# Changing a nanobody against a Sulfolobaceae rhodanese domain-containing protein

The target is a rhodanese domain-containing protein from Sulfolobaceae.

Target sequence: MTQVIESYSSPFYKNIIDLPPSMVRKLWKSGKIMILDIRTPQEYEEHHIPGAILAPLDYLEHLTELFEDKEVAVVCEHGNRARYATYGMPHLYKKRAYYMIGGMALWMCLPVA

Starting nanobody binder, numbered sequentially rather than by an antibody scheme: DVQLVESGGGVVQPGGSLRLSCVASGYTVSRNINGWYRQAPGKEREKVAHIFLNGETIYADSAKGRFTISRDESKNTVYLQMNSLRPEDTAAYYCRALPFSSTPGYWGQGTLVTVSS

Backbone model:
């Protein structure tokens, strides 16, 4: 009951918002957010959003103290890891966190700005 | 063996400047997260600045606009340029390296900065 209540808490959902990649790109270009790429170092090295910060999921809890004062967009390859890292770990974020829908796969479909 | 050696601390008047250096061995600064922390007497250690693999930086509110973190890959060194120093900046300053691993990271031994008239 107690652990279910903690996961059920609505205040964490108010701080986590779903955004499509087009909106994440708009916010990032305006300087309002940082992008956390939670994929592996190898996935990041192969390609990544310019300016995105590598913060691999396996080590994310060790790194989130560095971002606690920042609004962040959480990005993985297809969205599954990022959903876990946001809605499954809401305690990591003191400020707004954006779950990027569809991950890098959908990001790569964006028209060249 | 990872080692971090800080230097550049000292005594300076309010409004003055100092540049701290952290020379690293046993790892490459451009392949790791690097940061500066400080601890004033009787206070908890606090974040000051971090620089990430891609060169992006984050600063504590108390440091924004006055301090600049940078690195020089050719010298395997991380810097903290501190301008417009205030007495509340008086602290021991520590360099930190954060590899992508389960370790808590590496710390230098610290360099003392004293801001007083």
């Amino acid at each position: 009951m107690t652990q279910v209540i903690e996961s059920y808490s609505s205040p964490f959902y108010k701080n986590i918002i779903d955004l499509p990649p087009s909106m994440v790109r708009k916010l990032w270009k305006s300087g309002k957010i940082m992008i956390l790429d939670i994929r592996t170092p190898q996935e990041y090295e192969e390609h990544h959003i310019p300016g995105a910060i590598l913060a691999p999921l396996d080590y994310l809890e060790h790194l989130t103290e560095l971002f606690e004062d920042k609004e962040v967009a959480v990005v993985c390859e297809h969205g599954n890891r990022a959903r876990y890292a946001t809605y499954g770990m809401p305690h990591l974020y003191k400020k707004r966190a954006y779950y990027m829908i569809g991950g890098m796969a959908l990001w790569m479909c964006l028209p060249v700005a | 063996d990872v080692q971090l050696v800080e230097s550049g601390g000292g005594v300076v008047q309010p409004g003055g400047s100092l540049r701290l250096s952290c020379v690293a061995s046993g790892y490459t600064v451009s392949r790791n997260i690097n940061g500066w922390y400080r601890q004033a007497p009787g206070k908890e250690r606090e974040k000051v600045a971090h620089i990430f693999l891609n060169g992006e930086t984050i600063y504590a509110d108390s440091a924004k606009g006055r301090f600049t973190i940078s690195r020089d890959e050719s010298k395997n060194t991380v810097y903290l340029q501190m301008n417009s120093l205030r007495p509340e900046d008086t602290a021991a300053y520590y360099c930190r390296a954060l590899p992508f691993s389960s370790t808590p990271g590496y710390w230098g031994q610290g360099t003392l900065v004293t801001v007083s008239s």

Every structure and binding outcome here is computed, not measured.

## Ser101Ile

Binder Ser101, in CDR3, only grazes target Tyr59 and His62. Ser101Ile, placed in the starting design, shifts predicted binding very unfavorably. The mutant has no reliable pose, so crowding by the larger side chain is only an inference. The starting design remains the incumbent, the best so far.

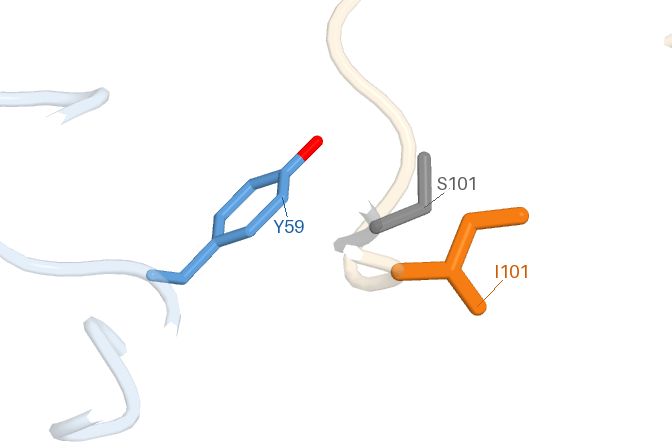
Ser101Ile beside target Tyr59, with the old side chain gray, the new one orange and the target blue. Here and below, any dashes link polar atoms that lie close in one sampled model; the text goes by what most predictions agree on, which may be fewer bonds.

## Glu56Gln + Thr57Ile + Ile58Phe

In CDR2, Glu56 rests against target Ile53, Thr57 makes no lasting contact, and Ile58 meets target Met34 and Lys70. Altered at all three, the binder keeps about the same predicted grip. Gln56 adds a hydrogen bond to the backbone of target Gly51, and Phe58 reaches target Ile53. These extra contacts bring no evident benefit, and the incumbent stays.

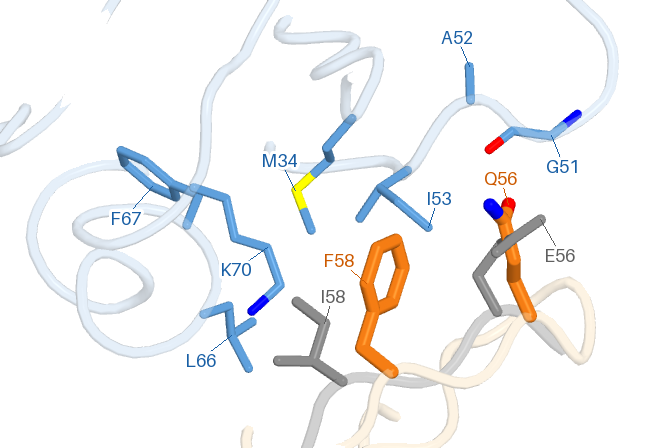
Ile58Phe and Glu56Gln with target Met34, Gly51, Ile53 and Lys70.

## Ser101Leu

Leucine replaces the binder serine that skims target Tyr59 and His62. The predicted verdict is a large loss, with no convincing pose. Two differently branched hydrophobic residues now fare alike, suggesting that size or greasiness matters here more than shape.

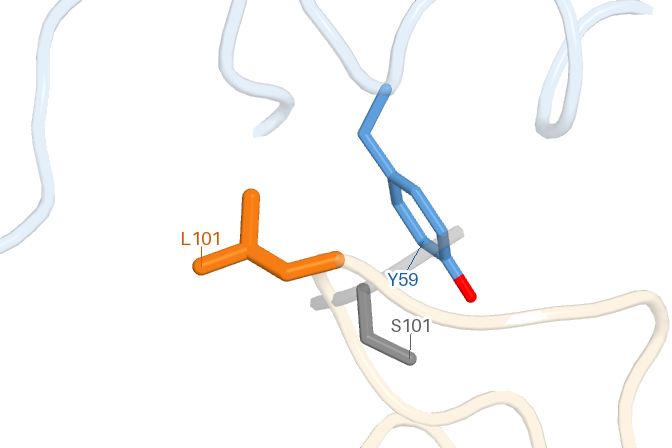
Ser101Leu beside target Tyr59.

## Asn54Gly + Leu98Ile + Ser101Gly

Asn54 in CDR2 hydrogen-bonds to the backbone of target Ala52. In CDR3, Leu98 leans on target Leu66, and Ser101 lies near target Tyr59. With these changes introduced, predicted affinity holds about steady, and the incumbent stays. All three new residues make only faint contact. The Asn54 bond seems dispensable in this setting, and tolerance of glycine fits a need for a small residue at binder position 101.

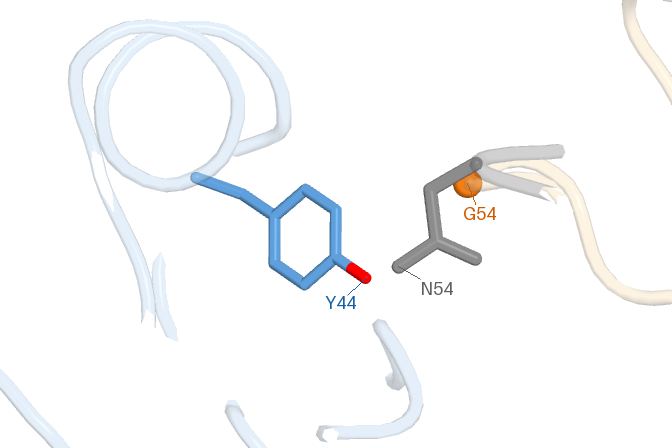
Asn54Gly near target Tyr44, with the old binder laid onto the new pose.

## His50Phe + Phe52Leu + Phe100Trp

In CDR2, His50 touches target Leu66, and Phe52 covers target Ile53, Leu66 and Phe67. In CDR3, Phe100 spans target Leu54, Pro56, Tyr59 and Leu63. The changes leave the binder about as potent in prediction as the incumbent, which stays. Leu52 keeps only target Ile53 and Trp100 only target Pro56, while Phe50 adds target Glu65. Retaining hydrophobic character may cushion the lost packing.

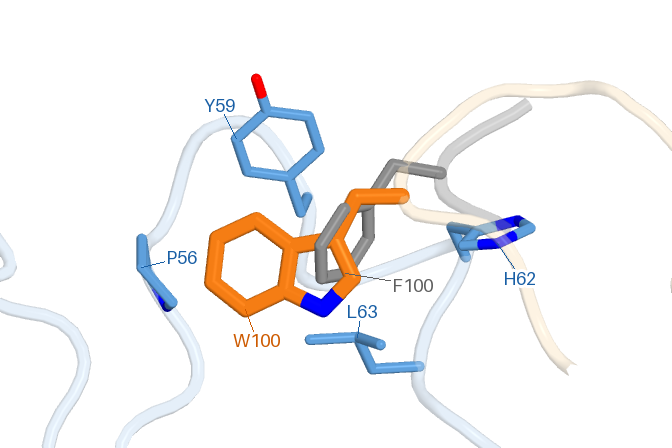
Phe100Trp with target Pro56, Tyr59, His62 and Leu63, the old binder laid onto the new pose.

## Ile58Glu

Binder Ile58 lies against target Met34 and Lys70. Ile58Glu, placed in the incumbent, leaves predicted binding roughly where it was and is not kept. Glu58 still touches the methionine and forms a salt bridge with the lysine. The attraction may merely repay the cost of drawing both charges away from water.

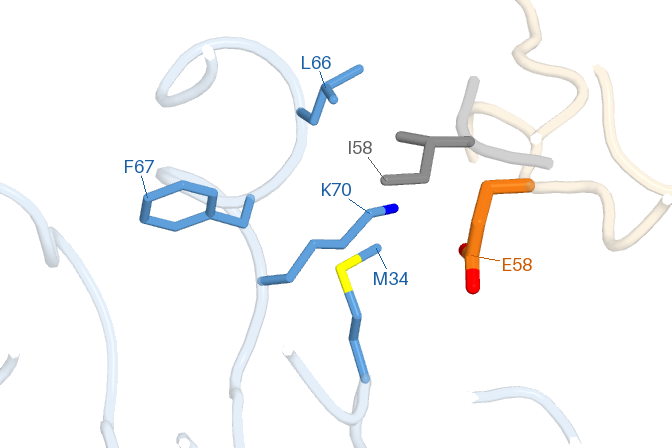
Ile58Glu with target Met34, Leu66, Phe67 and Lys70.

## His50Leu + Asn54Trp + Ser102Phe

Binder His50 contacts target Leu66, Asn54 bonds to target Ala52, and Ser102 in CDR3 brushes target Tyr59 and His62. Once the binder is altered, its predicted grip loosens greatly. No trustworthy pose emerges. Two bulky new rings may crowd the interface, but no single change can be blamed.

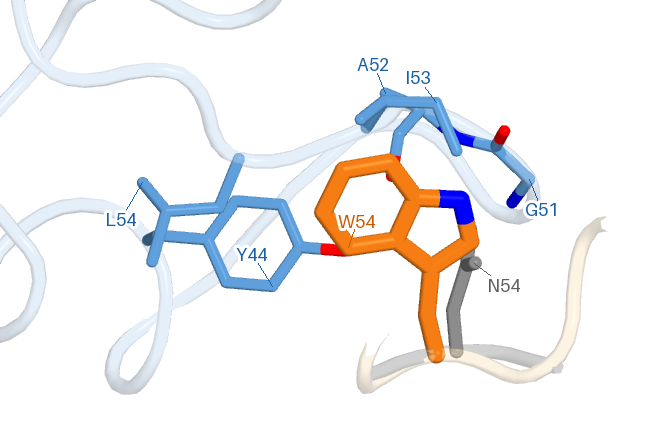
Asn54Trp laid onto the earlier pose, near target Tyr44, Ala52 and Leu54.

## Phe52Tyr + Phe100Glu

Both binder phenylalanines cover hydrophobic surface, Phe52 around target Leu66 and Phe100 around target Pro56. The computed verdict is a heavy loss, and the mutant cannot be placed with confidence. Glutamate is the likelier culprit, since it brings a charge to a largely nonpolar patch, though this pair does not isolate it.

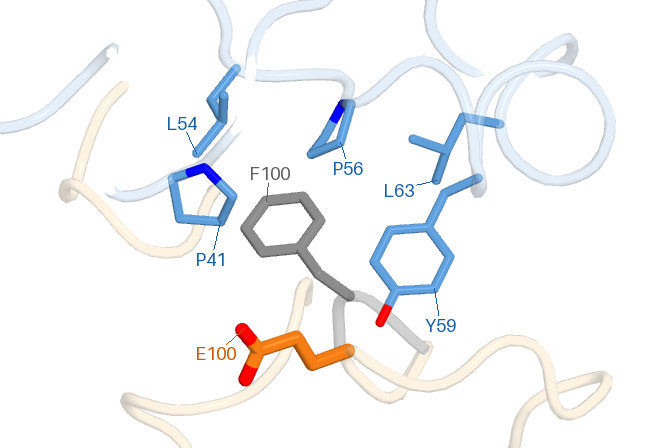
Phe100Glu with target Leu54, Pro56, Tyr59 and Leu63.

## His50Tyr + Phe52Tyr + Leu53Tyr

Binder His50 and Phe52 share target Leu66, while their CDR2 neighbor Leu53 has no stable contact. With three tyrosines introduced, predicted affinity is about level, and the incumbent stays. The pose shifts: Tyr52 hydrogen-bonds to the backbone of target Leu54, and Tyr53 bonds to target Glu45 while touching target Pro41 and Leu54. Losses elsewhere, including the bond to target Ala52, may offset these gains.

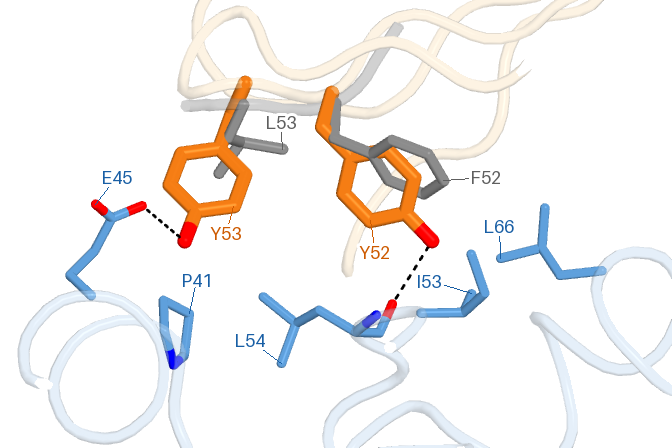
Phe52Tyr and Leu53Tyr with target Pro41, Glu45 and Leu54, the old binder laid onto the new pose.

## Glu56Asp

Binder Glu56 sits against target Ile53. Glu56Asp, which keeps the charge but shortens the side chain, is predicted to render the binder less potent. The pose becomes uncertain. Length may matter, since glutamine is tolerated, but other mutants lose this contact without penalty, so contacts alone do not explain the result.

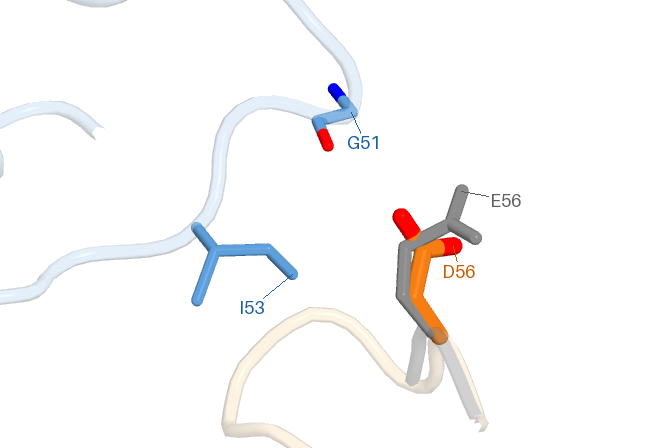
Glu56Asp laid onto the earlier pose, beside target Gly51 and Ile53.

## Asn54Ser + Glu56Gly + Arg96Met

Binder Asn54 and Glu56 meet target Ala52 and Ile53, while Arg96 in CDR3 forms a salt bridge with target Glu65. Placed in the incumbent, these changes shift predicted binding sharply for the worse, leaving no dependable pose. Methionine cannot make that bridge, although trimming the CDR2 side chains may also contribute.

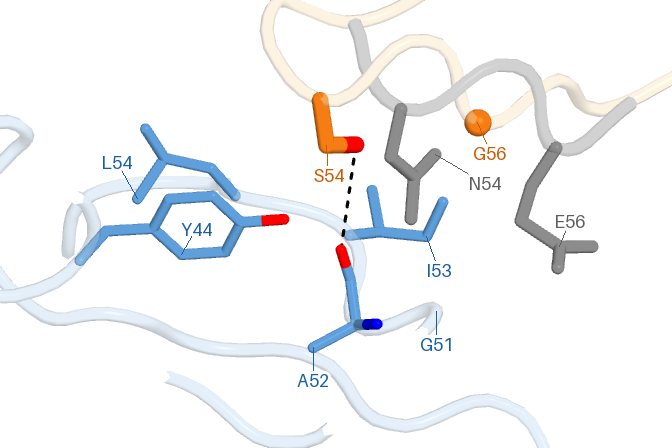
Asn54Ser and Glu56Gly with target Tyr44, Gly51, Ala52 and Ile53.

## His50Arg + Ser101Ile

The binder is altered at His50, against target Leu66, and at Ser101, near target Tyr59. Its predicted grip is thereby much loosened, and its pose is unresolved. Ser101Ile alone already does great harm, so this mutant says little about arginine.

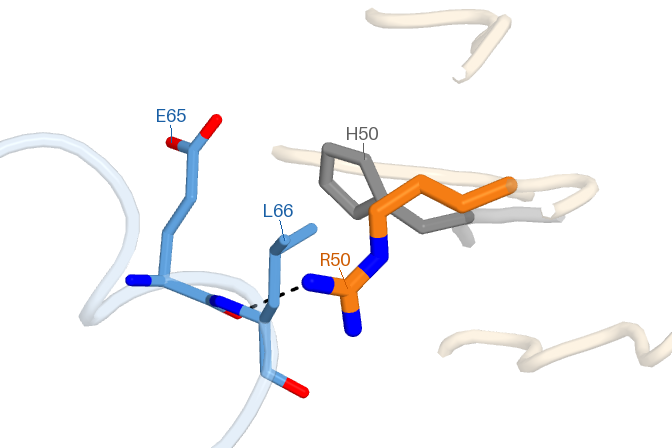
His50Arg with target Glu65 and Leu66.

## Pro99Leu

Pro99, in the binder's CDR3, has no persistent target contact. The predicted verdict on Pro99Leu is a gain, and this mutant becomes the incumbent. Leu99 makes a backbone hydrogen bond to target Tyr59. Elsewhere, binder Arg31 gains a salt bridge with target Glu45, and binder Thr103 meets target His62. Proline constrains the backbone and lacks an amide hydrogen, so replacing it may let the loop settle better.

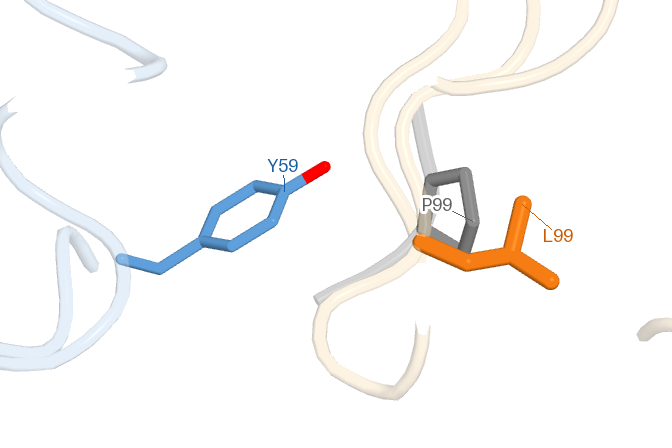
Pro99Leu beside target Tyr59.

## Arg31Thr + Glu56Asp + Leu98Asn

Arg31 in CDR1 pairs with target Glu45, Glu56 touches target Ile53, and Leu98 now only skims target Tyr59, Leu63 and Leu66. With these changes introduced, predicted affinity falls steeply, and no firm pose remains. Removing a salt bridge and putting a polar residue beside leucines may compound the harm already seen with Glu56Asp.

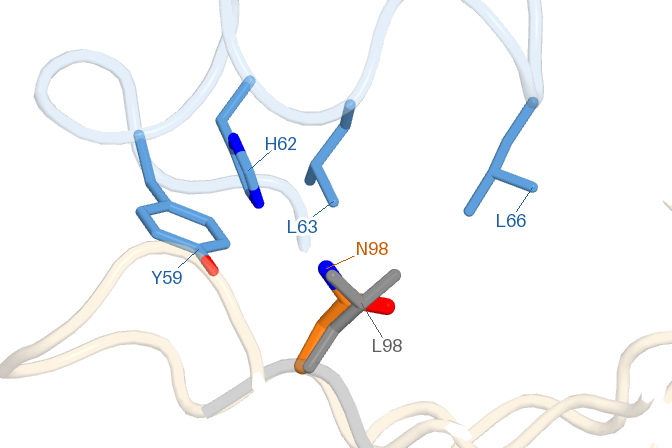
Leu98Asn with target Tyr59, His62, Leu63 and Leu66.

## Phe100Tyr + Thr103Lys + Gly105Ser

In CDR3, Phe100 covers target Leu54, Pro56 and Tyr59, Thr103 rests on target Tyr59 and His62, and Gly105 has no regular contact. The changes are predicted to make the binder more potent, and all three join Pro99Leu in the incumbent. Tyr100 keeps the ring's packing and hydrogen-bonds to the backbone of target Leu54, while Lys103 and Ser105 make no sustained contact. The added hydroxyl is a plausible cause, but effects on loop shape cannot be separated from it.

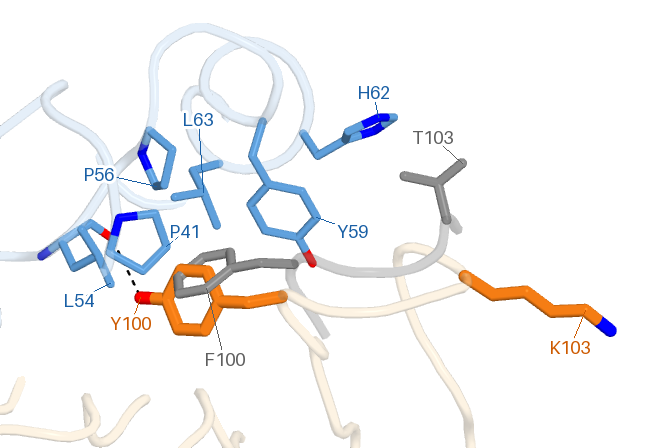
Phe100Tyr and Thr103Lys with target Leu54, Pro56, Tyr59 and His62.

## Ile58Gln + Tyr100Ser

Binder Ile58 now touches target Met34 and Phe67, and Tyr100 covers the patch around target Pro56. Placed in the incumbent, this pair shifts predicted binding unfavorably. The pose moves, Gln58 meets target Met34 and Ile53, and Ser100 scarcely reaches target Asp58 and Tyr59. Losing the ring is the likelier cause, given the earlier tolerance at binder position 58.

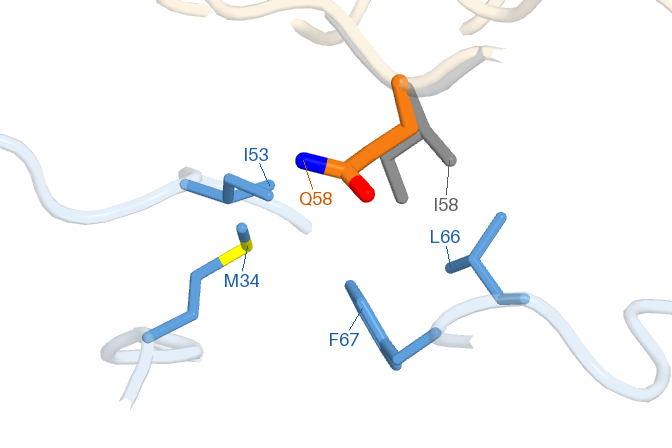
Ile58Gln with target Met34, Ile53 and Phe67, the old binder laid onto the new pose.

## His50Ile + Tyr100Val

The binder is altered at two rings: His50, on target Leu66, and Tyr100, on target Leu54, Pro56 and Tyr59. Its predicted grip weakens severely. Ile50 retains its contact, but Val100 holds only target Tyr59, and framework Lys47 loses its salt bridge with target Glu68. Valine may be too small to span the patch, though either change could contribute.

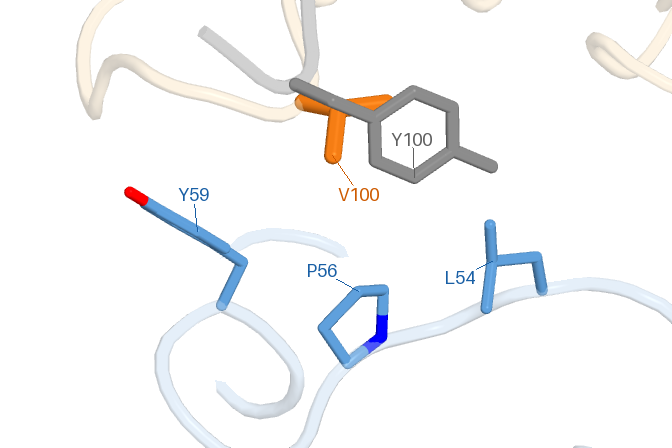
Tyr100Val with target Leu54, Pro56 and Tyr59.

## Ile33Val + Leu53Ile

Ile33 in CDR1 contacts target Leu63, and binder Leu53 just brushes target Leu54. The computed verdict is a gain, and both changes are kept. Val33 adds packing and a backbone hydrogen bond to target Tyr59, while binder Ile53 settles on target Leu54 and Pro56. Binder Asn54 now bonds to the backbone of target Leu54 as Tyr100 lets go of it, and Leu99 loses its bond to target Tyr59. Together, these small changes of shape may improve how the loops fit.

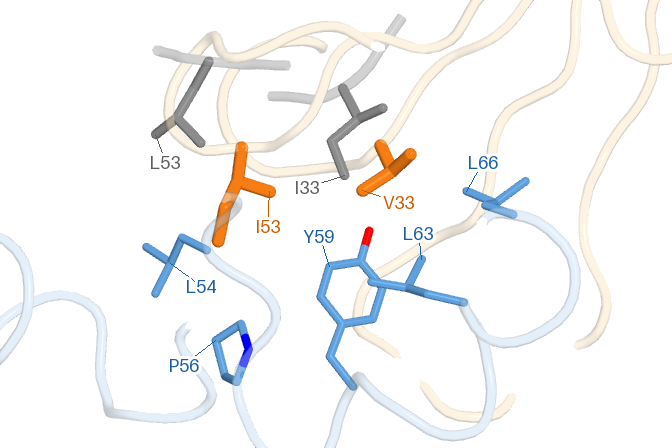
Ile33Val and Leu53Ile with target Leu54, Pro56, Tyr59 and Leu63.

## Ile33Val + Leu53Ile + Pro99Leu + Phe100Tyr + Thr103Lys + Gly105Ser

The best design overall carries these changes. It is predicted to bind far better than the start, with a confidently modelled interface.

Final sequence: DVQLVESGGGVVQPGGSLRLSCVASGYTVSRNVNGWYRQAPGKEREKVAHIFINGETIYADSAKGRFTISRDESKNTVYLQMNSLRPEDTAAYYCRALLYSSKPSYWGQGTLVTVSS

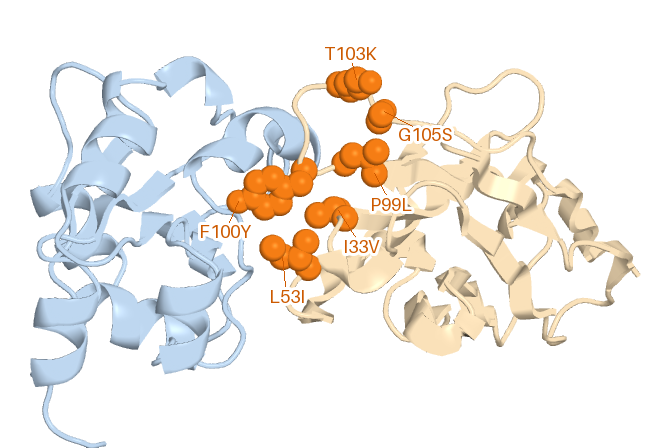
The whole final complex, with the target pale blue, the binder pale orange and the changed side chains as orange spheres.

The predictions favor a binder that covers the target's hydrophobic surface and forms polar bonds around it. Binder position 100 suits an aromatic ring over target Pro56 and Tyr59. His50 and Phe52 cover target Leu66, with aromatic replacements tolerated at 50, and leucine or tyrosine at 52, in combination. Compact branched side chains at binder positions 33 and 53 do well together, and leucine is favored over proline at 99.

Among the polar contacts, binder Asn54 bonds to target Tyr44 and the backbones of target Ala52 and Leu54. Positive charges at binder Arg96 and Lys47 pair with target Glu65 and Glu68, although neither is tested alone.

The predictions disfavor bulky aliphatic residues at binder position 101, where serine or glycine fits, and aspartate at 56. Less directly, since the evidence comes from combined changes, they argue against small or acidic residues at 100.